How does a binder grip a site with so little hydrophobic surface? Here an exposed valine sits among acidic, basic and amide side chains, and each polar group that a binder covers must be repaid for the water it loses. The target is a GIY-YIG domain-containing protein from Streptococcus, possibly a single domain of it, and the binder is a 118-residue nanobody. All structures and outcomes here are a model's predictions of the interface, and none is a laboratory measurement.

Target sequence: MNLQVQFFQNDVIKAIKGGVYQISLQKVDGERRVLYIGESFSMLIRCAQHLYQLRKYPEYLGMTAEILRDQNLILMFEILELEEAMGIRRKKEKEYIKKYRPLLQSGLSDRMLSIPRKKEAVANFLEI

Starting nanobody: EVQLQASGGGLVQPGGSLRLSCAASGITISDYAMSWYRQAPGKQREVVATIFSNGRLWYQDSVEGRFTISRDMAKNTVYLQMNSLKPEDTAVYFCNAVLPGYGNIRYWGQGTQVTVSS

A model of the two together, with the target as the first chain:
């Protein structure tokens, strides 16, 4: 996997806590698209699981092995908001999903699109 | 009103050099990813080089080592130094600004012609 990863950057310790996070993909001209918004009791643990799954199963984030080998792309993990209370955190997640309309989600909940639709969406963003 | 004014194109022989300038108004270039694109006749527009807001650089493989992107914050201007020019570098060159985020605000400059011919 040669794709560059920005994993919370200076916020890695904050990411141990509960909150709402986003995963985004950035192209070489700086254009960026939010792929997925999620919540967890520990954003760091959950996003490490995302990375682990991505190596084994790229289509889970709408990617291909070729995309994962592209050193010119940046996969970014960022905190949207800290929130330890699960009920409040899940409400905030839904609000962020509605506001930012992540590429891989339906826009009504945290549910991801089907694999074929995710692959098509990422391919369209990358213009491949 | 945002304007990106590209200049510095011209006709040069193979192996020659040119320096393109992109003077920006209406934005602060340090907040943007600034790129040079080029478009040859009958071809799709392609990104050539980027300087990100944090100063990180990116180059297309075909120009790496020959082209240098830079910026002057005081003049709010982005440059593309093009050395060792080849006929395949012949194109209209455009500067572009992207504010990465929700909506990806984008601005285009007008093109400047670069022709490399013996």
């Amino acid at each position: 996997m040669n794709l560059q990863v920005q994993f919370f950057q200076n916020d890695v310790i904050k990411a141990i806590k509960g909150g709402v996070y986003q995963i985004s993909l950035q192209k070489v001209d700086g254009e960026r698209r939010v792929l997925y918004i999620g919540e967890s009791f520990s954003m760091l643990i959950r996003c490490a699981q995302h990375l682990y799954q991505l190596r084994k199963y790229p289509e889970y984030l709408g990617m291909t092995a070729e995309i994962l080998r592209d050193q010119n792309l940046i996969l970014m993990f960022e905190i949207l908001e800290l929130e330890e209370a699960m009920g409040i955190r899940r409400k905030k997640e839904k609000e962020y999903i509605k506001k930012y309309r992540p590429l891989l989600q339906s826009g009504l909940s945290d549910r991801m699109l089907s694999i074929p639709r995710k692959k098509e969406a990422v391919a369209n963003f990358l213009e491949i | 009103e945002v304007q990106l004014q590209a200049s510095g194109g011209g006709l040069v022989q193979p192996g020659g050099s040119l320096r393109l300038s992109c003077a920006a108004s209406g934005i602060t270039i340090s907040d943007y990813a600034m790129s040079w694109y080029r478009q040859a006749p009958g071809k799709q527009r392609e990104v050539v080089a980027t300087i990100f807001s944090n100063g990180r650089l990116w180059y297309q493989d075909s120009v790496e080592g020959r082209f240098t992107i830079s910026r002057d914050m005081a003049k709010n201007t982005v440059y593309l130094q093009m050395n060792s020019l080849k006929p395949e570098d012949t194109a209209v060159y455009f500067c572009n600004a992207v504010l990465p985020g929700y909506g990806n605000i984008r601005y285009w400059g007008q093109g400047t012609q670069v022709t490399v011919s013996s």

Numbering runs sequentially along each chain, with no antibody scheme. The site centers on the target's Val28 and Asp29, in a loop, and the strand residues Gly30, Glu31 and Arg32 that follow. Nearby lie Asn72, in another loop, and the helical Lys99 and Tyr100. Each design is built on and compared with the template, meaning the best design so far.

## Design 1: S35T and F52Y

The binder's Ser35, in CDR1, only grazes the target's Val28 and Asp29, while Phe52, in CDR2, rests against Val28. What happens when S35T adds a methyl group and F52Y a hydroxyl?

Result: The design scores far below the template, and the model cannot place it with confidence. Either addition might crowd the target's loop, but their effects cannot be separated.

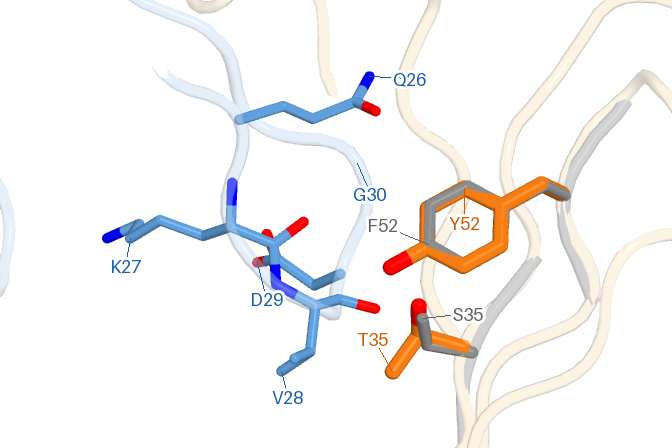
S35T and F52Y, laid onto the template's pose near the target's Val28 and Asp29, with old side chains gray, new ones orange and target residues blue. Throughout, dashed lines are the polar contacts of just the one model drawn; some don't hold up in repeat predictions, and the text doesn't count them.

## Design 2: Y102E and N104V

In CDR3, Tyr102 lies against the target's Tyr100. Asn104 contacts the target's Glu31 and Arg32 and hydrogen-bonds to the Arg32 backbone. How does the pair Y102E and N104V fare?

Result: It underperforms in silico. Glu102 forms a salt bridge with the target's Lys99 and both touches and hydrogen-bonds to its Tyr100, but Val104 keeps only the Glu31 contact. The lost backbone bond may outweigh an exposed salt bridge, although neither change is tested alone.

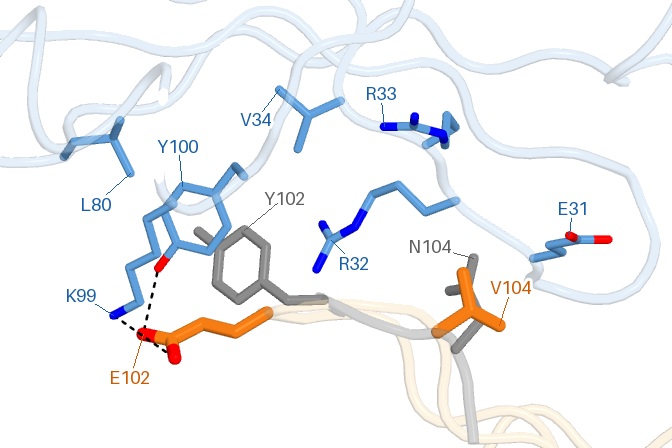
Y102E and N104V beside the target's Glu31, Arg32, Lys99 and Tyr100.

## Design 3: W58T

Trp58, in CDR2, covers the target's Val28 and Asn72 and hydrogen-bonds to the latter. What does W58T, a small polar side chain in place of the ring, do?

Result: The change is predicted to be severely damaging, leaving no reliable binding pose. Threonine is probably too short to cover the same surface.

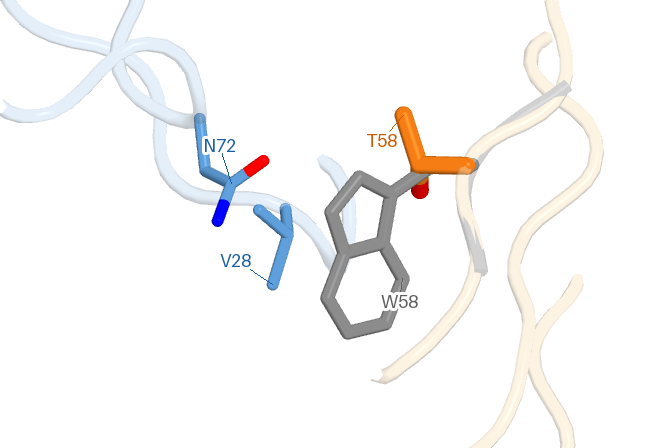
W58T, laid onto the template's pose, with the target's Val28 and Asn72.

## Design 4: R56I

Arg56, also in CDR2, brushes the target's Gln4, Gln6 and Ile74. Does it matter if R56I replaces its charge with a hydrophobic branch?

Result: The change is predicted to be tolerated, with no clear gain, so the template stays. Ile56 makes no lasting contact with the target, which suggests that this position is peripheral.

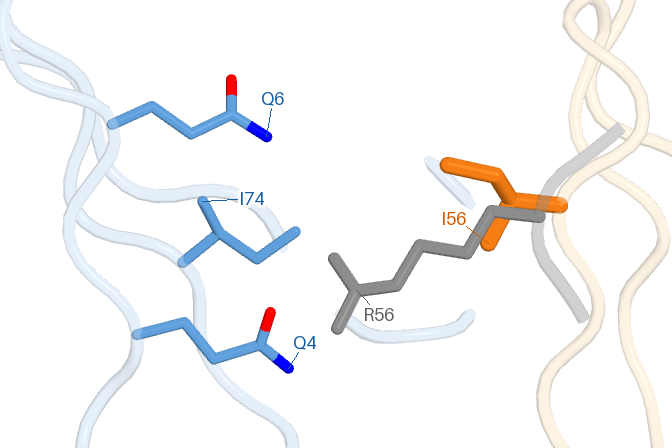
R56I near the target's Gln4, Gln6 and Ile74.

## Design 5: G101K

Gly101, in CDR3, makes only glancing contact with the target's Arg32. What follows when G101K gives it a long, positive side chain?

Result: The design scores about level with the template and is set aside. Lys101 finds no consistent partner on the target and probably stays in solvent.

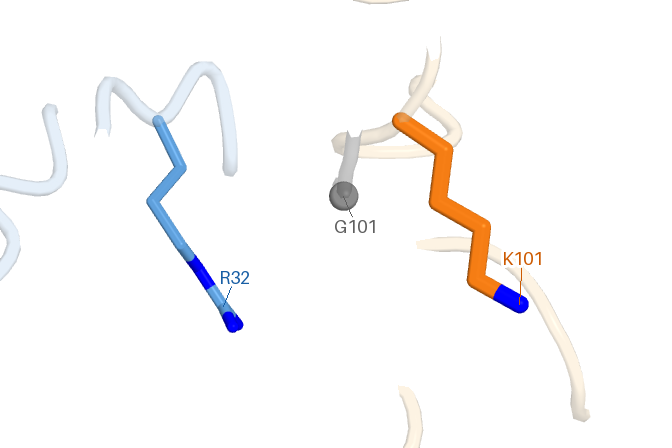
G101K near the target's Arg32.

## Design 6: W58Y

Return to the binder's Trp58, which lies over the target's Val28 and Asn72 and hydrogen-bonds to Asn72. How does W58Y, with its smaller aromatic ring, compare?

Result: It outperforms in silico and becomes the template. Tyr58 touches both residues without the hydrogen bond, and the binder's framework residue Val47 now meets Val28. The smaller ring may let the target's valine settle closer. Set beside threonine, tyrosine suggests that aromatic coverage matters more here than the bond.

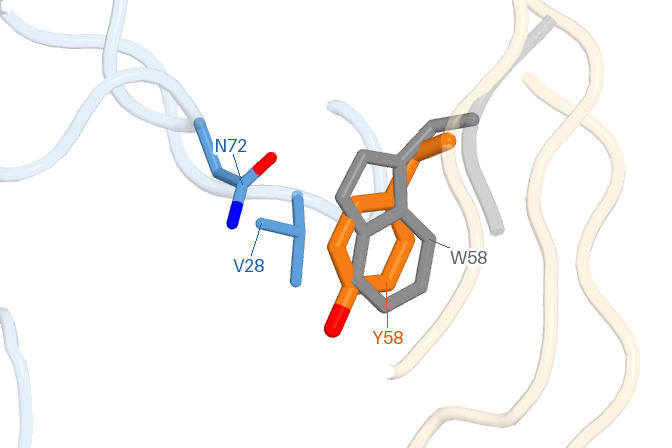
W58Y with the target's Val28 and Asn72.

## Design 7: T50L

Thr50, in CDR2, hydrogen-bonds to the backbone of the target's Val28 and sits against Asp29. What is the effect of making it larger and nonpolar with T50L?

Result: The change is computed to be highly unfavorable, and no dependable pose emerges. Leucine has no hydroxyl to offer the backbone, and its bulk may press on the charged Asp29.

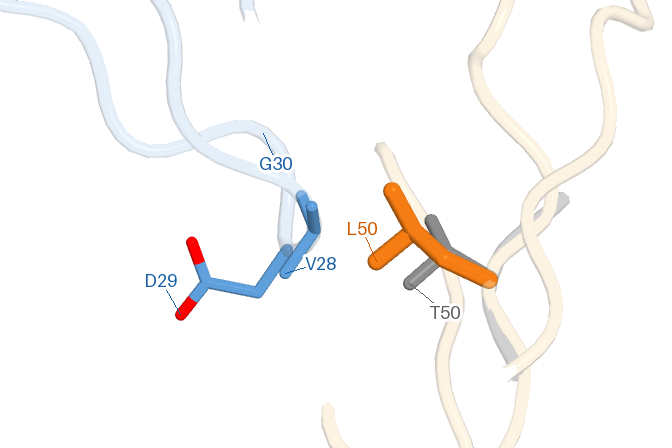
T50L, laid onto the template's pose, by the target's Val28, Asp29 and Gly30.

## Design 8: P100L

Pro100, in CDR3, leans on the target's Arg32. What happens when P100L exchanges its rigid ring for a flexible hydrocarbon chain?

Result: This design falls far below the template in silico, with its placement uncertain. Leucine may give up proline's restraint on the loop without offering the arginine a suitable surface in return.

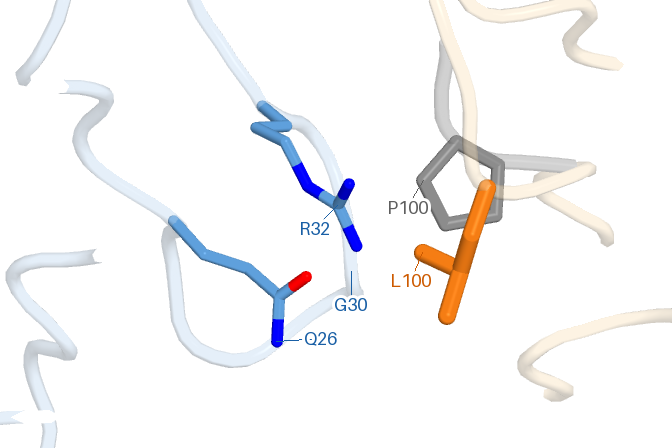
P100L near the target's Gln26, Gly30 and Arg32.

## Design 9: Y102T

The binder's Tyr102 still rests on the target's Tyr100. What does shrinking it through Y102T do?

Result: The change is computed to be neutral and is not carried forward. Thr102 still touches the target's Tyr100, so this contact does not seem to need a ring.

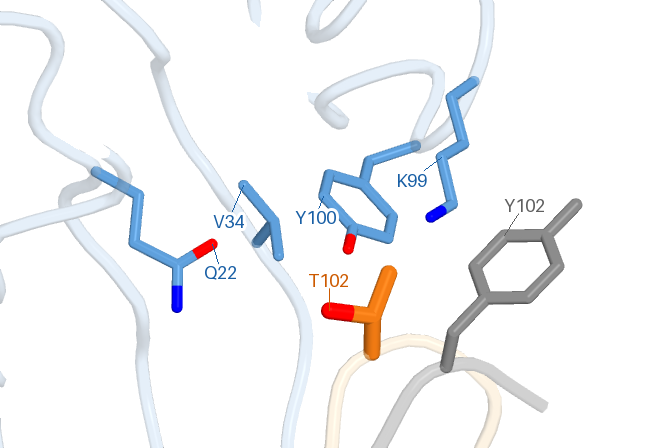
Y102T beside the target's Lys99 and Tyr100.

## Design 10: P100Y and Y102N

The binder's Pro100 contacts the target's Arg32, and its Tyr102 contacts the target's Tyr100. How do P100Y and Y102N, which in effect move a tyrosine along CDR3, fare together?

Result: The pair is predicted to be advantageous, and both changes enter the template. The binder's new Tyr100 lies against Arg32, while Asn102 only skims the target's Lys99 and Tyr100. An aromatic face can accommodate arginine's flat, charged end in a way leucine cannot. That is a plausible explanation, but the gain belongs to the pair.

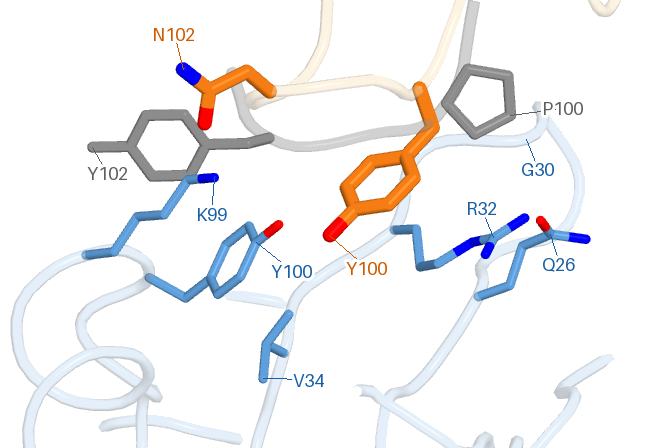
P100Y and Y102N with the target's Arg32, Lys99 and Tyr100.

## Design 11: Y58D

The binder's Tyr58 now spans the target's Val28 and Asn72. What comes of Y58D, which puts a short acid there?

Result: The design underperforms heavily in silico, and the model settles on no trustworthy pose. Like threonine, aspartate lacks a broad face, and it would also place a charge against the hydrophobic Val28.

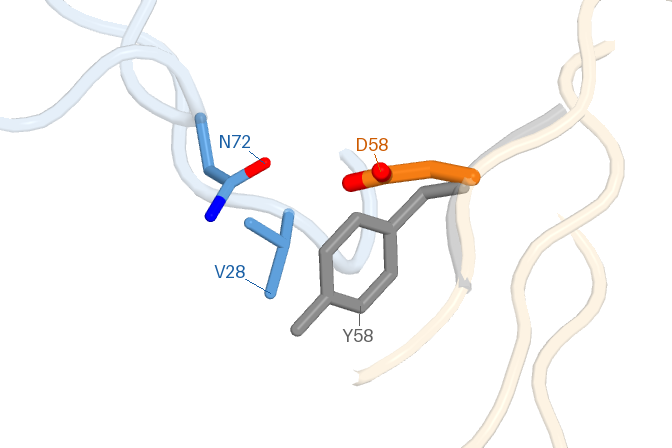
Y58D, laid onto the template's pose, with the target's Val28 and Asn72.

## Design 12: Y100H

The binder's Tyr100 sits against the target's Arg32. How does a smaller, more polar ring behave there, through Y100H?

Result: It scores below the template. His100 keeps the contact and even adds a hydrogen bond to Arg32, so the contacts alone do not explain the drop. Tyrosine's broader, more electron-rich face may suit the arginine better.

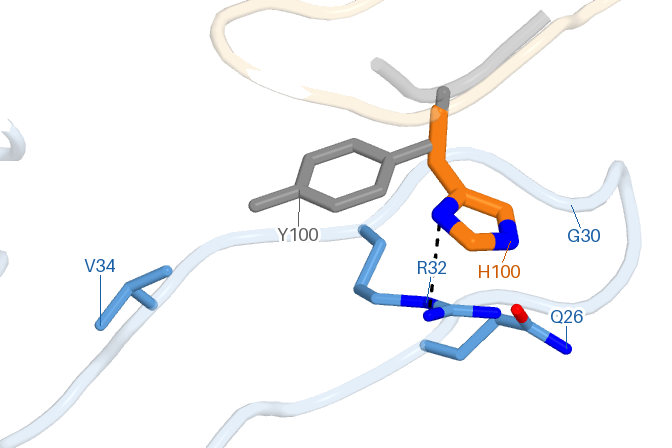
Y100H near the target's Gln26, Arg32 and Val34.

## Design 13: R106I

Arg106, in CDR3, forms salt bridges with the target's Asp29 and Glu31. What does R106I, an uncharged replacement, do?

Result: The change is predicted to be very damaging, and confidence in the pose is lost. Both acids are probably left without their countercharge. The same substitution is tolerated at position 56, where arginine has no such partners.

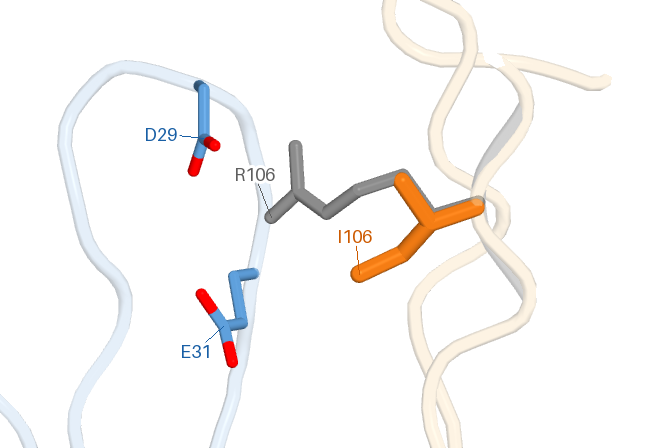
R106I, laid onto the template's pose, with the target's Asp29 and Glu31.

## Design 14: G101R

In the current template, the binder's Gly101 has no regular contact with the target. What is the effect of G101R?

Result: The change is computed to be favorable and joins the template. Arg101 makes no stable target contact either, but neighboring Asn102 gains a hydrogen bond to the target's Tyr100. The effect may be indirect, through the shape of the loop. Lysine was neutral here, though between different neighbors, so positive charge alone is not an established cause.

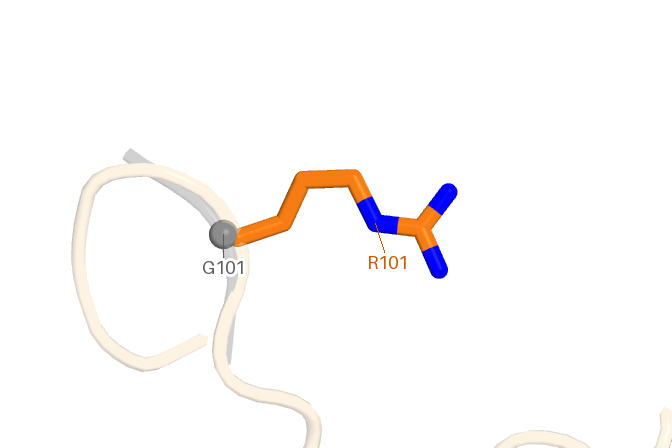
G101R, with no target residue close enough to be drawn.

## Design 15: V98Y and N104Y

In CDR3, Val98 sits against the target's Gly30, while Asn104 touches Glu31 and hydrogen-bonds to the Arg32 backbone. How does the interface respond to two more rings, V98Y and N104Y?

Result: The design scores far below the template and has no convincing pose. Tyr98 may be too bulky so close to the target's backbone, and Tyr104 may forfeit the hydrogen bond. Either or both could be responsible.

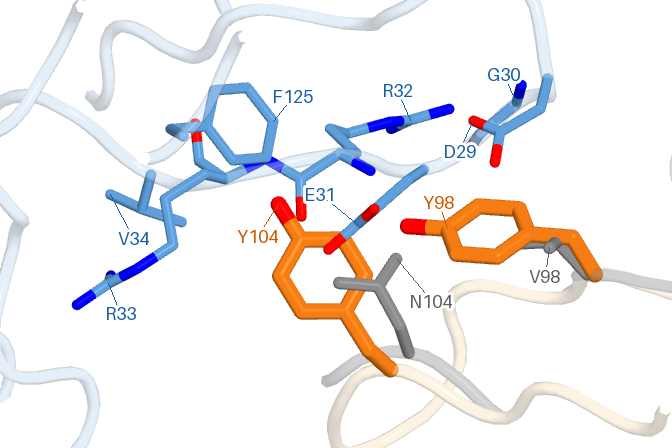
V98Y and N104Y, laid onto the template's pose, along the target's Gly30, Glu31 and Arg32.

## What this target wants

The best design overall is design 14, which carries W58Y, P100Y, G101R and Y102N. It outperforms the start by a wide margin in silico, although its predicted interface is only moderately confident.

Final nanobody: EVQLQASGGGLVQPGGSLRLSCAASGITISDYAMSWYRQAPGKQREVVATIFSNGRLYYQDSVEGRFTISRDMAKNTVYLQMNSLKPEDTAVYFCNAVLYRNGNIRYWGQGTQVTVSS

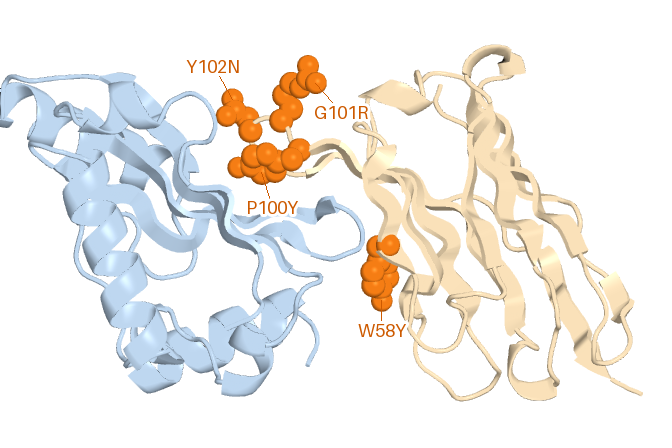
The final complex, with the target pale blue, the binder pale orange and the side chains that differ from the start as orange spheres.

The predictions favor a hydrophobic surround for the target's Val28, supplied by the binder's Val47, Phe52 and Tyr58. Position 58 does best with tyrosine, accepts tryptophan and fares badly with short polar or acidic side chains. The target's acids call for polar partners: the binder's Arg106 bridges Asp29 and Glu31, and its framework Tyr37, never varied, hydrogen-bonds to Asp29.

Along the target's backbone, the predictions favor keeping the binder's small hydrogen-bonding residues, Thr50 at Val28 and Asn104 at Arg32, with compact Val98 against Gly30. The evidence for positions 35, 52, 98 and 104 comes only from paired changes. Against the side chain of the target's Arg32, tyrosine at binder position 100 is preferred to histidine, while leucine does poorly. Binder positions 56, 101 and 102 allow more freedom, with Arg101 and Asn102 the best combination seen in that part of CDR3.

The modelled outcomes argue against adding bulk close to the target's loop, replacing its polar partners with hydrocarbon, or assuming that an extra hydrogen bond or salt bridge means a better design.